# Shaping a minibinder against a YncE family protein

This site on a YncE family protein from Pseudomonadota poses a mixed chemical problem. Nonpolar side chains and exposed backbone groups lie beside a polar region that carries both positive and negative charges. A binder has to cover the nonpolar surface while replacing the hydrogen bonds that polar groups lose when water is pushed away.

Target sequence: MSRALAESARIPVGKAPVQVGFTPDGTRVYVSLRDASQVAVIDRVARQVVAKVAVGRNPIQVYATPDGRFVYVADQGSDTDPDNRVSIIDVAGNKVVKTLGVGAGAHGVTIAKDGRFAYITNIKDNSVSVIDTAAEAVVRTIPVGKGPNGIAVLSGNS

Starting minibinder, 67 residues: DPEIEKLIEKLKATPESALDKYHDVASELLDLIVEKGEYDYLDYLYENFSGDGANMIQTYAFLYMDN

Modelled complex:
């Protein structure tokens, strides 16, 4: 492990980076900036920020579609002002092309390996929204358990 | 470093379900680690935190330590 990398390896992205998501070919990295309501776009090879994309409030998880064309962003919001949106970033243009309503406290983002469905955990609503990626629309909302066990399932048993 | 270790204990005492507070404490801790150049703490934290904490630790490692 290299310890002398702070200045030469640093990628200053902004406030409160939370998660990285890689495009499938590994050439682009999307970093959620929770306190800036933005996603930073990084050229992985150059290790440079190439864009900042405005999204919804307090983004958390980001996830690229398997075909590399879109990035889904959970716009969680804050405890006192929750958000309930997913922002869809077009990779080619690095801009939000769609914003979808989901449940409150949109947090986790997972996309099926075939790219057909995205799953959004709504930790304030104890539910999962299922998005048809081709339609860019929520097609199902699945209730999950309530109380501590339901919250723990949604948060990954932290 | 006692300041970093105090924040580690604070993060351990903060439930992940306290969303804003958890992320604020984690960001403060990780920013301080970067500010002081104490990157050995990232390996320790990665082994001791999960969920959003683990995601944030990996993000900071990617941004500041290059893999």
């Amino acid at each position: 492990m290299s310890r002398a990398l702070a200045e030469s390896a640093r990628i200053p992205v902004g406030k409160a980076p939370v998660q990285v998501g890689f495009t499938p070919d590994g050439t682009r990295v999307y970093v959620s900036l929770r306190d800036a309501s933005q996603v930073a776009v990084i050229d992985r090879v150059a290790r440079q920020v190439v864009a900042k994309v405005a999204v919804g409030r307090n983004p958390i998880q980001v996830y690229a579609t398997p075909d590399g064309r879109f990035v889904y962003v959970a716009d969680q919001g804050s405890d006192t002002d929750p958000d309930n949106r997913v922002s869809i970033i077009d990779v080619a243009g690095n801009k939000v092309v769609k914003t979808l309503g989901v449940g409150a406290g949109a947090h986790g983002v997972t996309i099926a390996k075939d790219g057909r469905f995205a799953y959004i955990t709504n930790i304030k609503d104890n539910s999962v929204s299922v998005i048809d990626t081709a339609a860019e629309a929520v097609v199902r909302t699945i209730p999950v358990g309530k109380g501590p066990n339901g919250i723990a399932v949604l948060s990954g048993n932290s | 470093d006692p300041e970093i270790e105090k924040l580690i204990e604070k993060l351990k005492a903060t439930p992940e379900s306290a969303l804003d507070k958890y992320h604020d404490v984690a960001s403060e801790l990780l920013d301080l680690i970067v500010e002081k150049g104490e990157y050995d703490y990232l390996d320790y934290l990665y082994e001791n935190f999960s969920g959003d904490g683990a995601n944030m630790i990996q993000t900071y490692a990617f941004l500041y330590m290059d893999n």

All structures here are computed, so every effect on binding is a prediction rather than a measurement. Each variant is made from, and compared with, the best design so far, called the template.

## Helix 2 and the polar region

Q: What do H23Y and S27M do together in the binder's helix 2?

A: The variant is predicted to bind more weakly, and the starting design remains the template. Tyr23 rests against target Arg34 and Ile60, as His23 does, and adds a hydrogen bond to target His107. Met27 makes fuller contact with target Ala16 than Ser27, and binder Asp20 gains a salt bridge to target Arg34. These added contacts do not explain the setback, and neither substitution can be singled out.

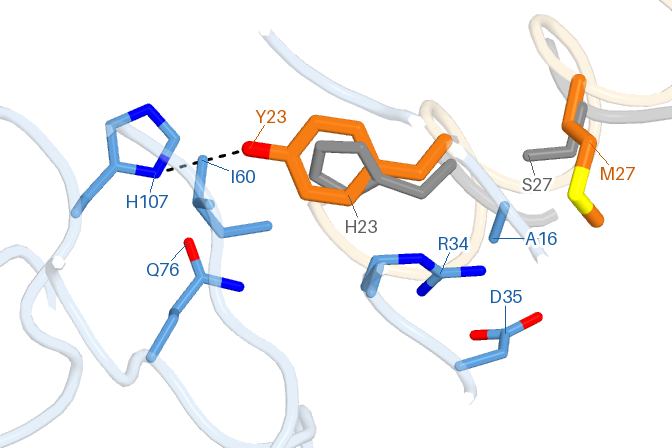
H23Y and S27M, with old side chains in gray and new ones in orange, near target residues in blue that include Ala16, Arg34, Ile60 and His107. Dashes in these pictures mark polar contacts in a single prediction; a bond that most other predictions lack is treated as absent in the text.

Q: How does L19R, which puts a positive charge on the same helix, fare?

A: Predicted binding is about the same, and the substitution is not kept. Leu19 touches target Gln76 and Ile123, whereas Arg19 keeps Ile123, loses Gln76 and makes a backbone hydrogen bond to target Asp79. Binder Asp20 and His23 gain polar contacts with target Arg34, but His23 leaves target Ile60. The gains and losses may cancel.

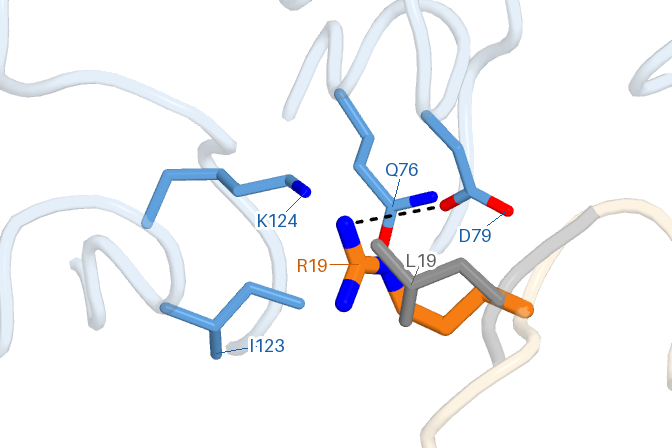
L19R beside target Gln76, Asp79, Ile123 and Lys124.

Q: What about L19Q, paired with D40E in helix 3?

A: This variant is predicted to bind more tightly and becomes the template, carrying both substitutions forward. Gln19 preserves leucine's contacts with target Gln76 and Ile123, while adding hydrogen bonds to target Gln76 and His107 and a backbone hydrogen bond to target Asp79. A neutral amide, able to donate and accept hydrogen bonds, plausibly suits these polar neighbors.

The salt bridge from binder Asp20 to target Arg34 also forms, as it does in both earlier variants without a net benefit. Neither Asp40 nor Glu40 contacts the target steadily, so Gln19 is the likelier contributor, although the pair does not isolate it.

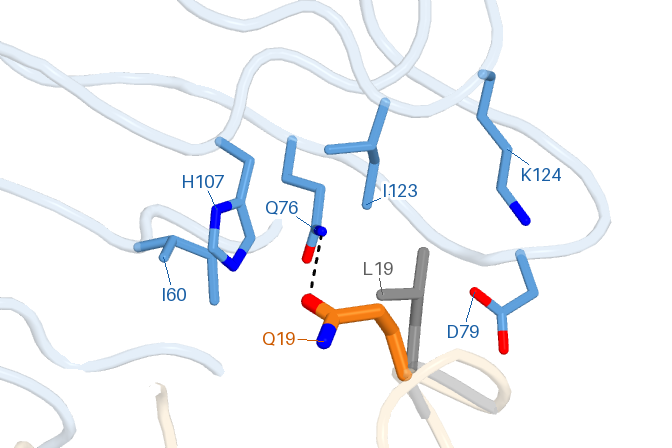
L19Q among target Gln76, Asp79, His107 and Ile123.

## Helix 4 and the nonpolar patch

Q: What follows from L63F in helix 4 with D66Y in the loop beyond it?

A: The calculation strongly disfavors the pair, and the template stands. Leu63 nestles among target Ile11, Val13, Pro17 and Val31, with a backbone-to-backbone hydrogen bond to Ile11. Asp66 only grazes target Ala9 and Arg47. The variant cannot be placed reliably on the target, so its contacts are unknown. Phenylalanine may crowd the space that leucine fills, but Tyr66 could share the blame.

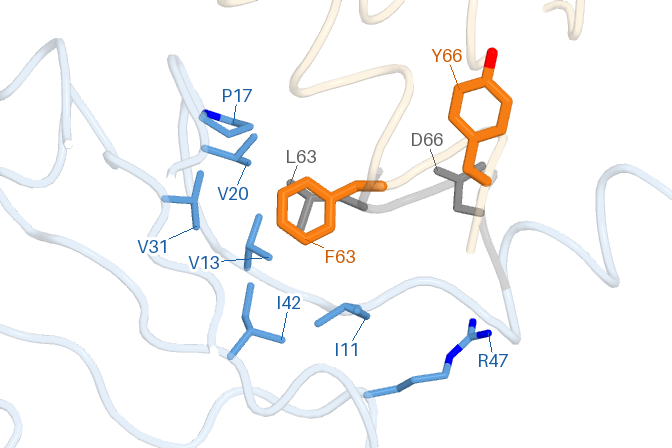
L63F and D66Y with target Ile11, Val13, Pro17, Val31 and Arg47.

Q: How does helix 4 respond when Y60L and F62M replace its neighboring aromatic rings?

A: Binding is predicted to be far weaker, and both substitutions are dropped. In the template, Tyr60 lies against target Pro17. Phe62 meets target Ile11, Val20, Phe22 and Val29, and its backbone hydrogen-bonds to target Arg47. No dependable bound arrangement emerges for the variant. Leucine and methionine are nonpolar, but they may fail to reproduce the broad, flat surfaces of the rings.

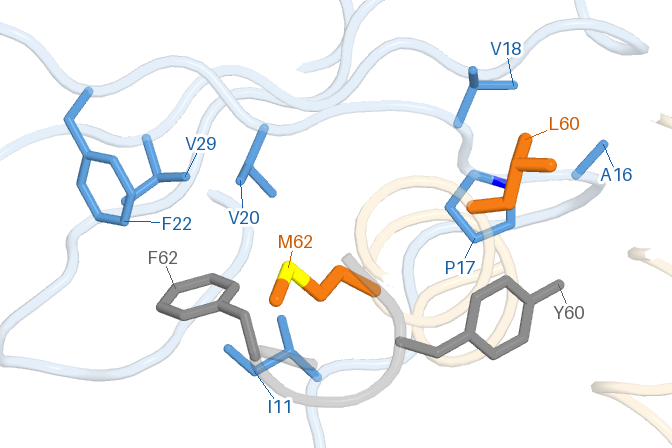
Y60L and F62M, laid onto the template's pose, near target Ile11, Pro17, Val20, Phe22 and Val29.

Q: What is the effect of M56I and T59R, also in helix 4?

A: The variant is heavily disfavored by the calculation and is set aside. Met56 touches target Val18 and shares a backbone hydrogen bond with it. Thr59 fits against the target stretch from Pro17 to Val20, hydrogen-bonding to the backbone of Val18, Gln19 and Val20. The variant's position on the target is uncertain. A long, charged arginine probably cannot mimic threonine's compact hydroxyl-bearing side chain, though the branched Ile56 may also interfere.

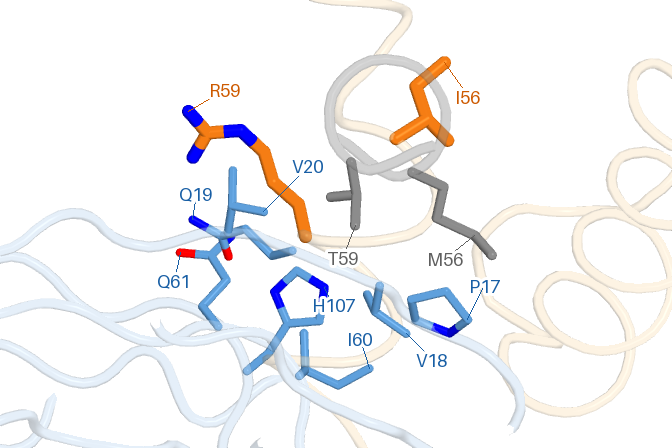
M56I and T59R, superimposed on the template's pose, beside target Pro17, Val18, Gln19 and Val20.

Q: Where do N55K and Y60F, on the same helix, leave the design?

A: It is predicted to bind more weakly, so the template is unchanged. Lys55 retains asparagine's contact with target Gln19 and adds a hydrogen bond to target Gln61. Phe60 still touches target Pro17. Elsewhere, binder Phe62 gains contact with target Ile42, while binder Asp52 loses its close fit against target His107. That loss might matter, but so might the new charge or the missing tyrosine hydroxyl.

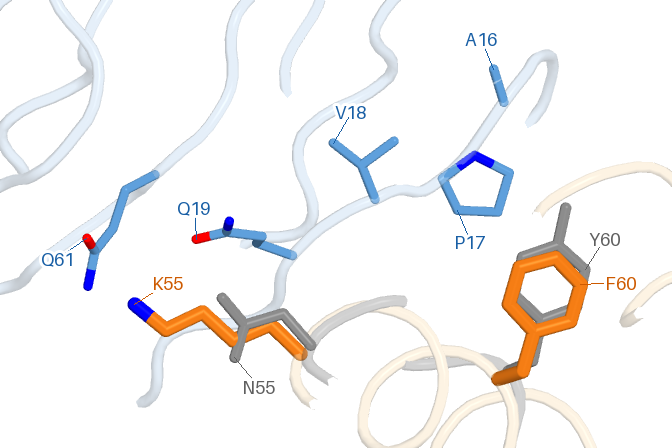
N55K and Y60F near target Pro17, Gln19 and Gln61.

Q: What happens with L63V alone?

A: The variant is predicted to bind much more weakly and is discarded. Val63 keeps the backbone hydrogen bond to target Ile11 and still touches Ile11 and Val13, but it no longer reaches target Pro17 or Val31. Valine is one carbon shorter than leucine and less comfortable in a helix. The large penalty suggests that side-chain reach matters here even when the backbone bond survives.

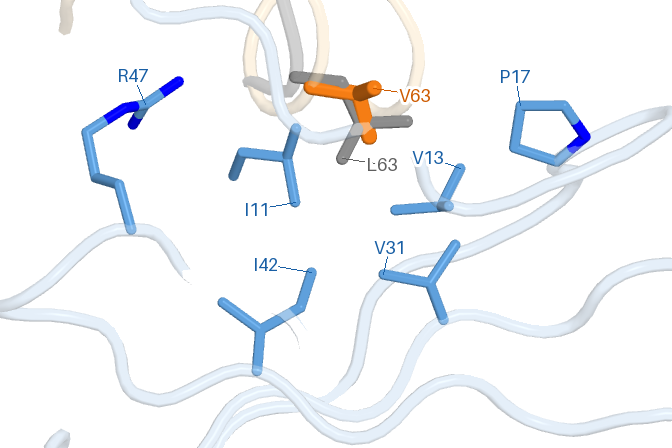
L63V facing target Ile11, Val13, Pro17 and Val31.

Q: And F62L alone, one position earlier?

A: Predicted binding falls sharply, so Phe62 stays. With leucine in place of the ring that contacts target Ile11, Val20, Phe22 and Val29, the model gives no trustworthy placement. This substitution isolates position 62, and it suggests that the patch needs phenylalanine's size or flat shape as well as its nonpolar character.

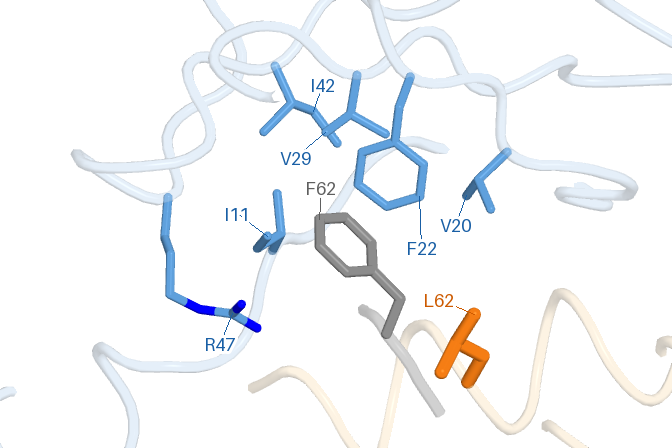
L62 of the F62L variant, laid onto the template's pose, among target Ile11, Val20, Phe22 and Val29.

## Across helices 2 and 4 and the adjoining loops

Q: What comes of Q19A in helix 2 together with the loop substitution D66E?

A: The calculation disfavors this variant, and it is not carried forward. Ala19 keeps the backbone hydrogen bond to target Asp79 but gives up glutamine's contacts with target Gln76, His107 and Ile123. Glu66, like Asp66, only brushes the target. The missing amide side chain is the more evident explanation, though an effect of Glu66 cannot be excluded.

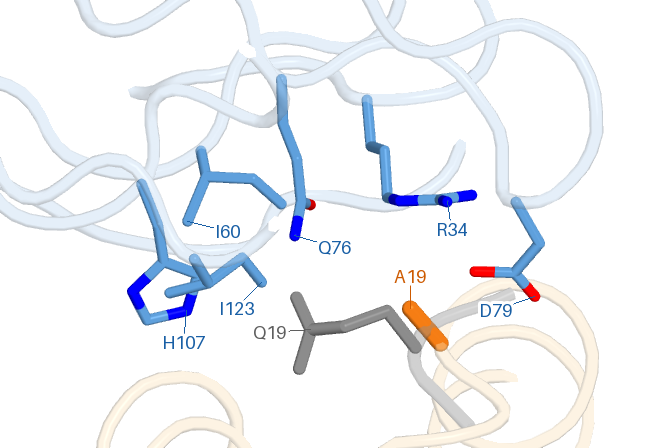
Q19A with target Gln76, Asp79, His107 and Ile123.

Q: How does L63I, which exchanges leucine for its isomer in helix 4, compare?

A: It is predicted to bind more weakly, and Leu63 is retained. Ile63 touches target Ile11, Val13 and Pro17, but loses target Val31 and the backbone hydrogen bond with Ile11. Its backbone bonds to target Arg47 instead. Branching next to the backbone, shared by isoleucine and valine, may fit poorly here. Keeping the Pro17 contact could be why isoleucine costs less than valine.

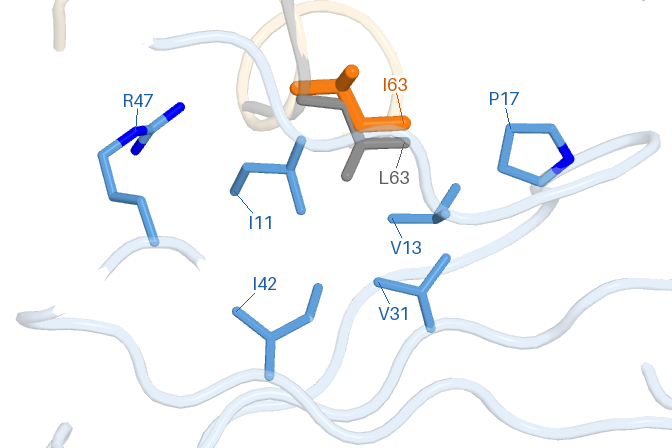
L63I beside target Ile11, Val13, Pro17, Val31 and Arg47.

Q: What does A61R do in helix 4?

A: The variant is favored by the calculation and becomes the template. Ala61 has no steady contact with the target, while Arg61 lies near target Arg3, a pairing of like charges that does not explain the gain. Elsewhere, binder Tyr39 now meets target Ala4, and binder Asp66 forms a backbone-to-backbone hydrogen bond with target Arg3. The benefit may be indirect, arising from how the target's N-terminal segment settles against the binder.

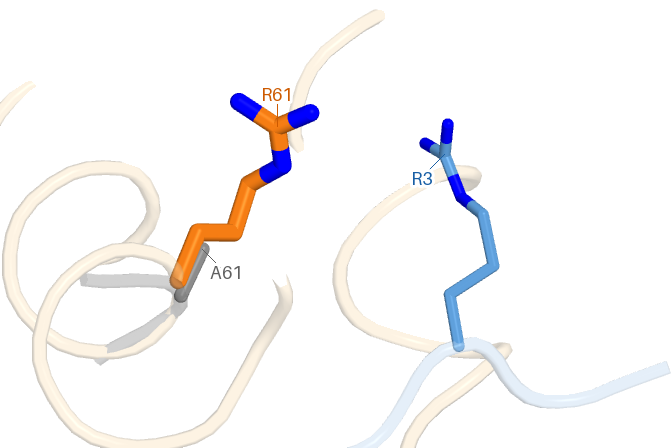
A61R next to target Arg3.

Q: What is the result of D52H, earlier in helix 4?

A: Much weaker binding is predicted, and the template keeps Asp52. Aspartate sits against target His107 and hydrogen-bonds to it, whereas His52 loses those interactions and merely skims target Val18 and Ile60. Binder His23 also loses contact with target Val18 and Ile60, and binder Met56 loses its backbone bond to Val18. Replacing a small hydrogen-bond acceptor with a ring appears to unsettle both helices.

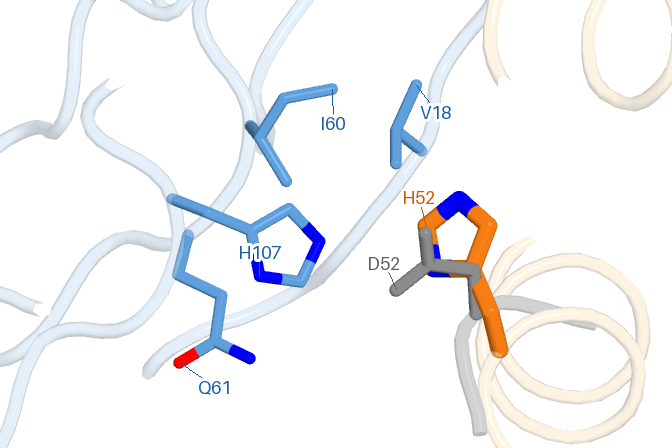
D52H near target Val18, Ile60, Gln61 and His107.

Q: How does E16Q, in the binder loop before helix 2, turn out?

A: Predicted binding is essentially unchanged, and the template stays as it is. Neither Glu16 nor Gln16 engages the target consistently, which probably explains why removing this charge has so little effect.

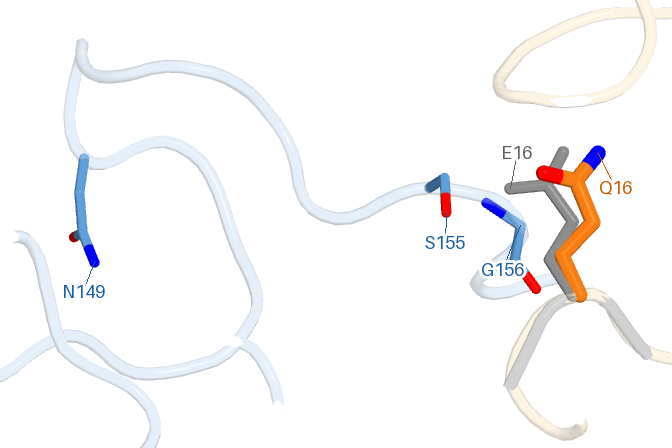
E16Q with target Asn149, Ser155 and Gly156.

Q: What happens when D20E lengthens an acidic side chain in helix 2?

A: The calculation shows no clear preference, so Asp20 remains. Glu20 still touches target Ser78 and Asp79, bonds to the backbone of Asp79 and lies near its negative charge. The salt bridge to target Arg34 disappears, as do the backbone bonds from binder positions 19 and 20 to Asp79. Binder His23 also parts from target Val18 and Ile60. The contacts do not explain why these losses are tolerated.

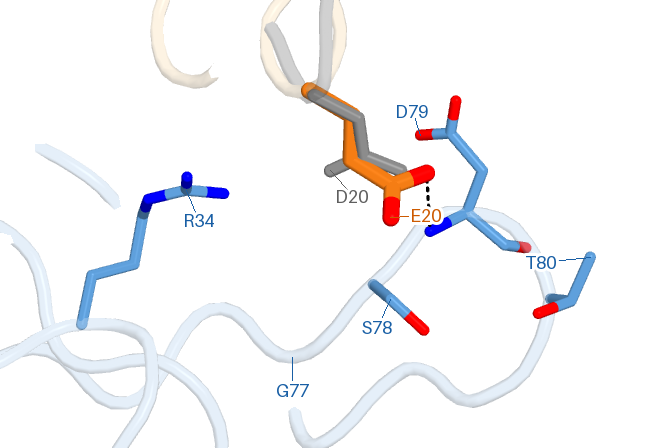
D20E beside target Arg34, Ser78 and Asp79.

Q: What do F62M in helix 4 and D66L in the following loop do together?

A: The pair is predicted to bind far more weakly and is not adopted. Met62 touches target Val20 and Val29, but lacks phenylalanine's contacts with target Ile11 and Phe22 and its backbone bond to target Arg47. Leu66 meets target Ala9 in place of aspartate's contact and backbone bond with target Arg3, and binder Tyr39 loses target Ala4. The result fits the other variants that remove Phe62, although the changed hold on the target's N-terminal segment may contribute.

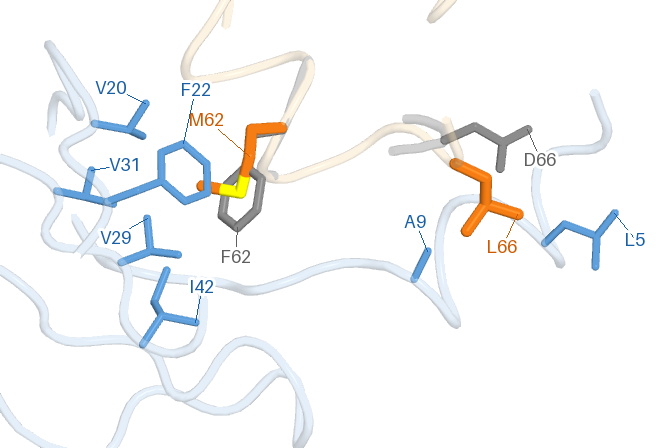
F62M and D66L among target Ala9, Val20, Phe22 and Val29.

## The whole interface

The best design overall carries L19Q, D40E and A61R. It is predicted to bind far more tightly than the starting design, and its interface is modeled with confidence.

Final sequence: DPEIEKLIEKLKATPESAQDKYHDVASELLDLIVEKGEYEYLDYLYENFSGDGANMIQTYRFLYMDN

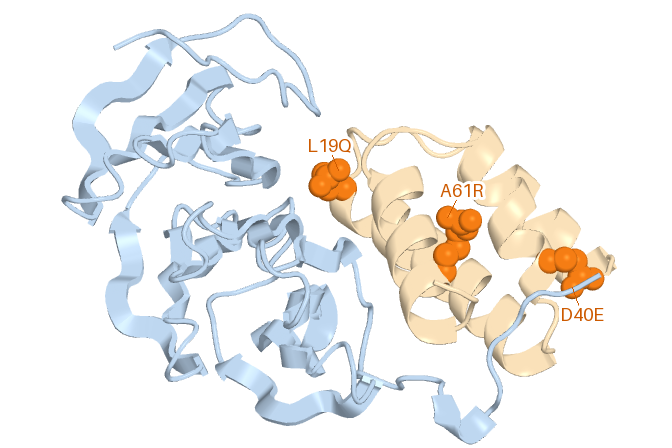
The final complex, with the target in pale blue, the binder in pale orange and side chains that differ from the start as orange spheres.

The predictions favor a binder whose helix 4 closely matches the nonpolar patch. That means an aromatic Phe62 against target Ile11, Phe22 and Val29, and Leu63 reaching target Ile11, Val13 and Pro17. They also favor a small, acidic Asp52 bonded to target His107. Single substitutions support each of these choices.

Evidence from paired substitutions, which is less direct, favors Thr59 for hydrogen bonds to the target backbone, with Met56 and Tyr60 alongside it. It also favors a neutral, polar Gln19 beside target Gln76 and Ile123. Arg61 is favored over alanine on its own, though the reason is uncertain, while binder positions 16 and 20 tolerate the conservative substitutions tried.

The calculations argue against removing the ring at binder position 62, shortening or rebranching Leu63, and putting histidine at position 52. They also caution against judging a substitution by added contacts alone, since a variant can gain a hydrogen bond and still be predicted to bind more weakly.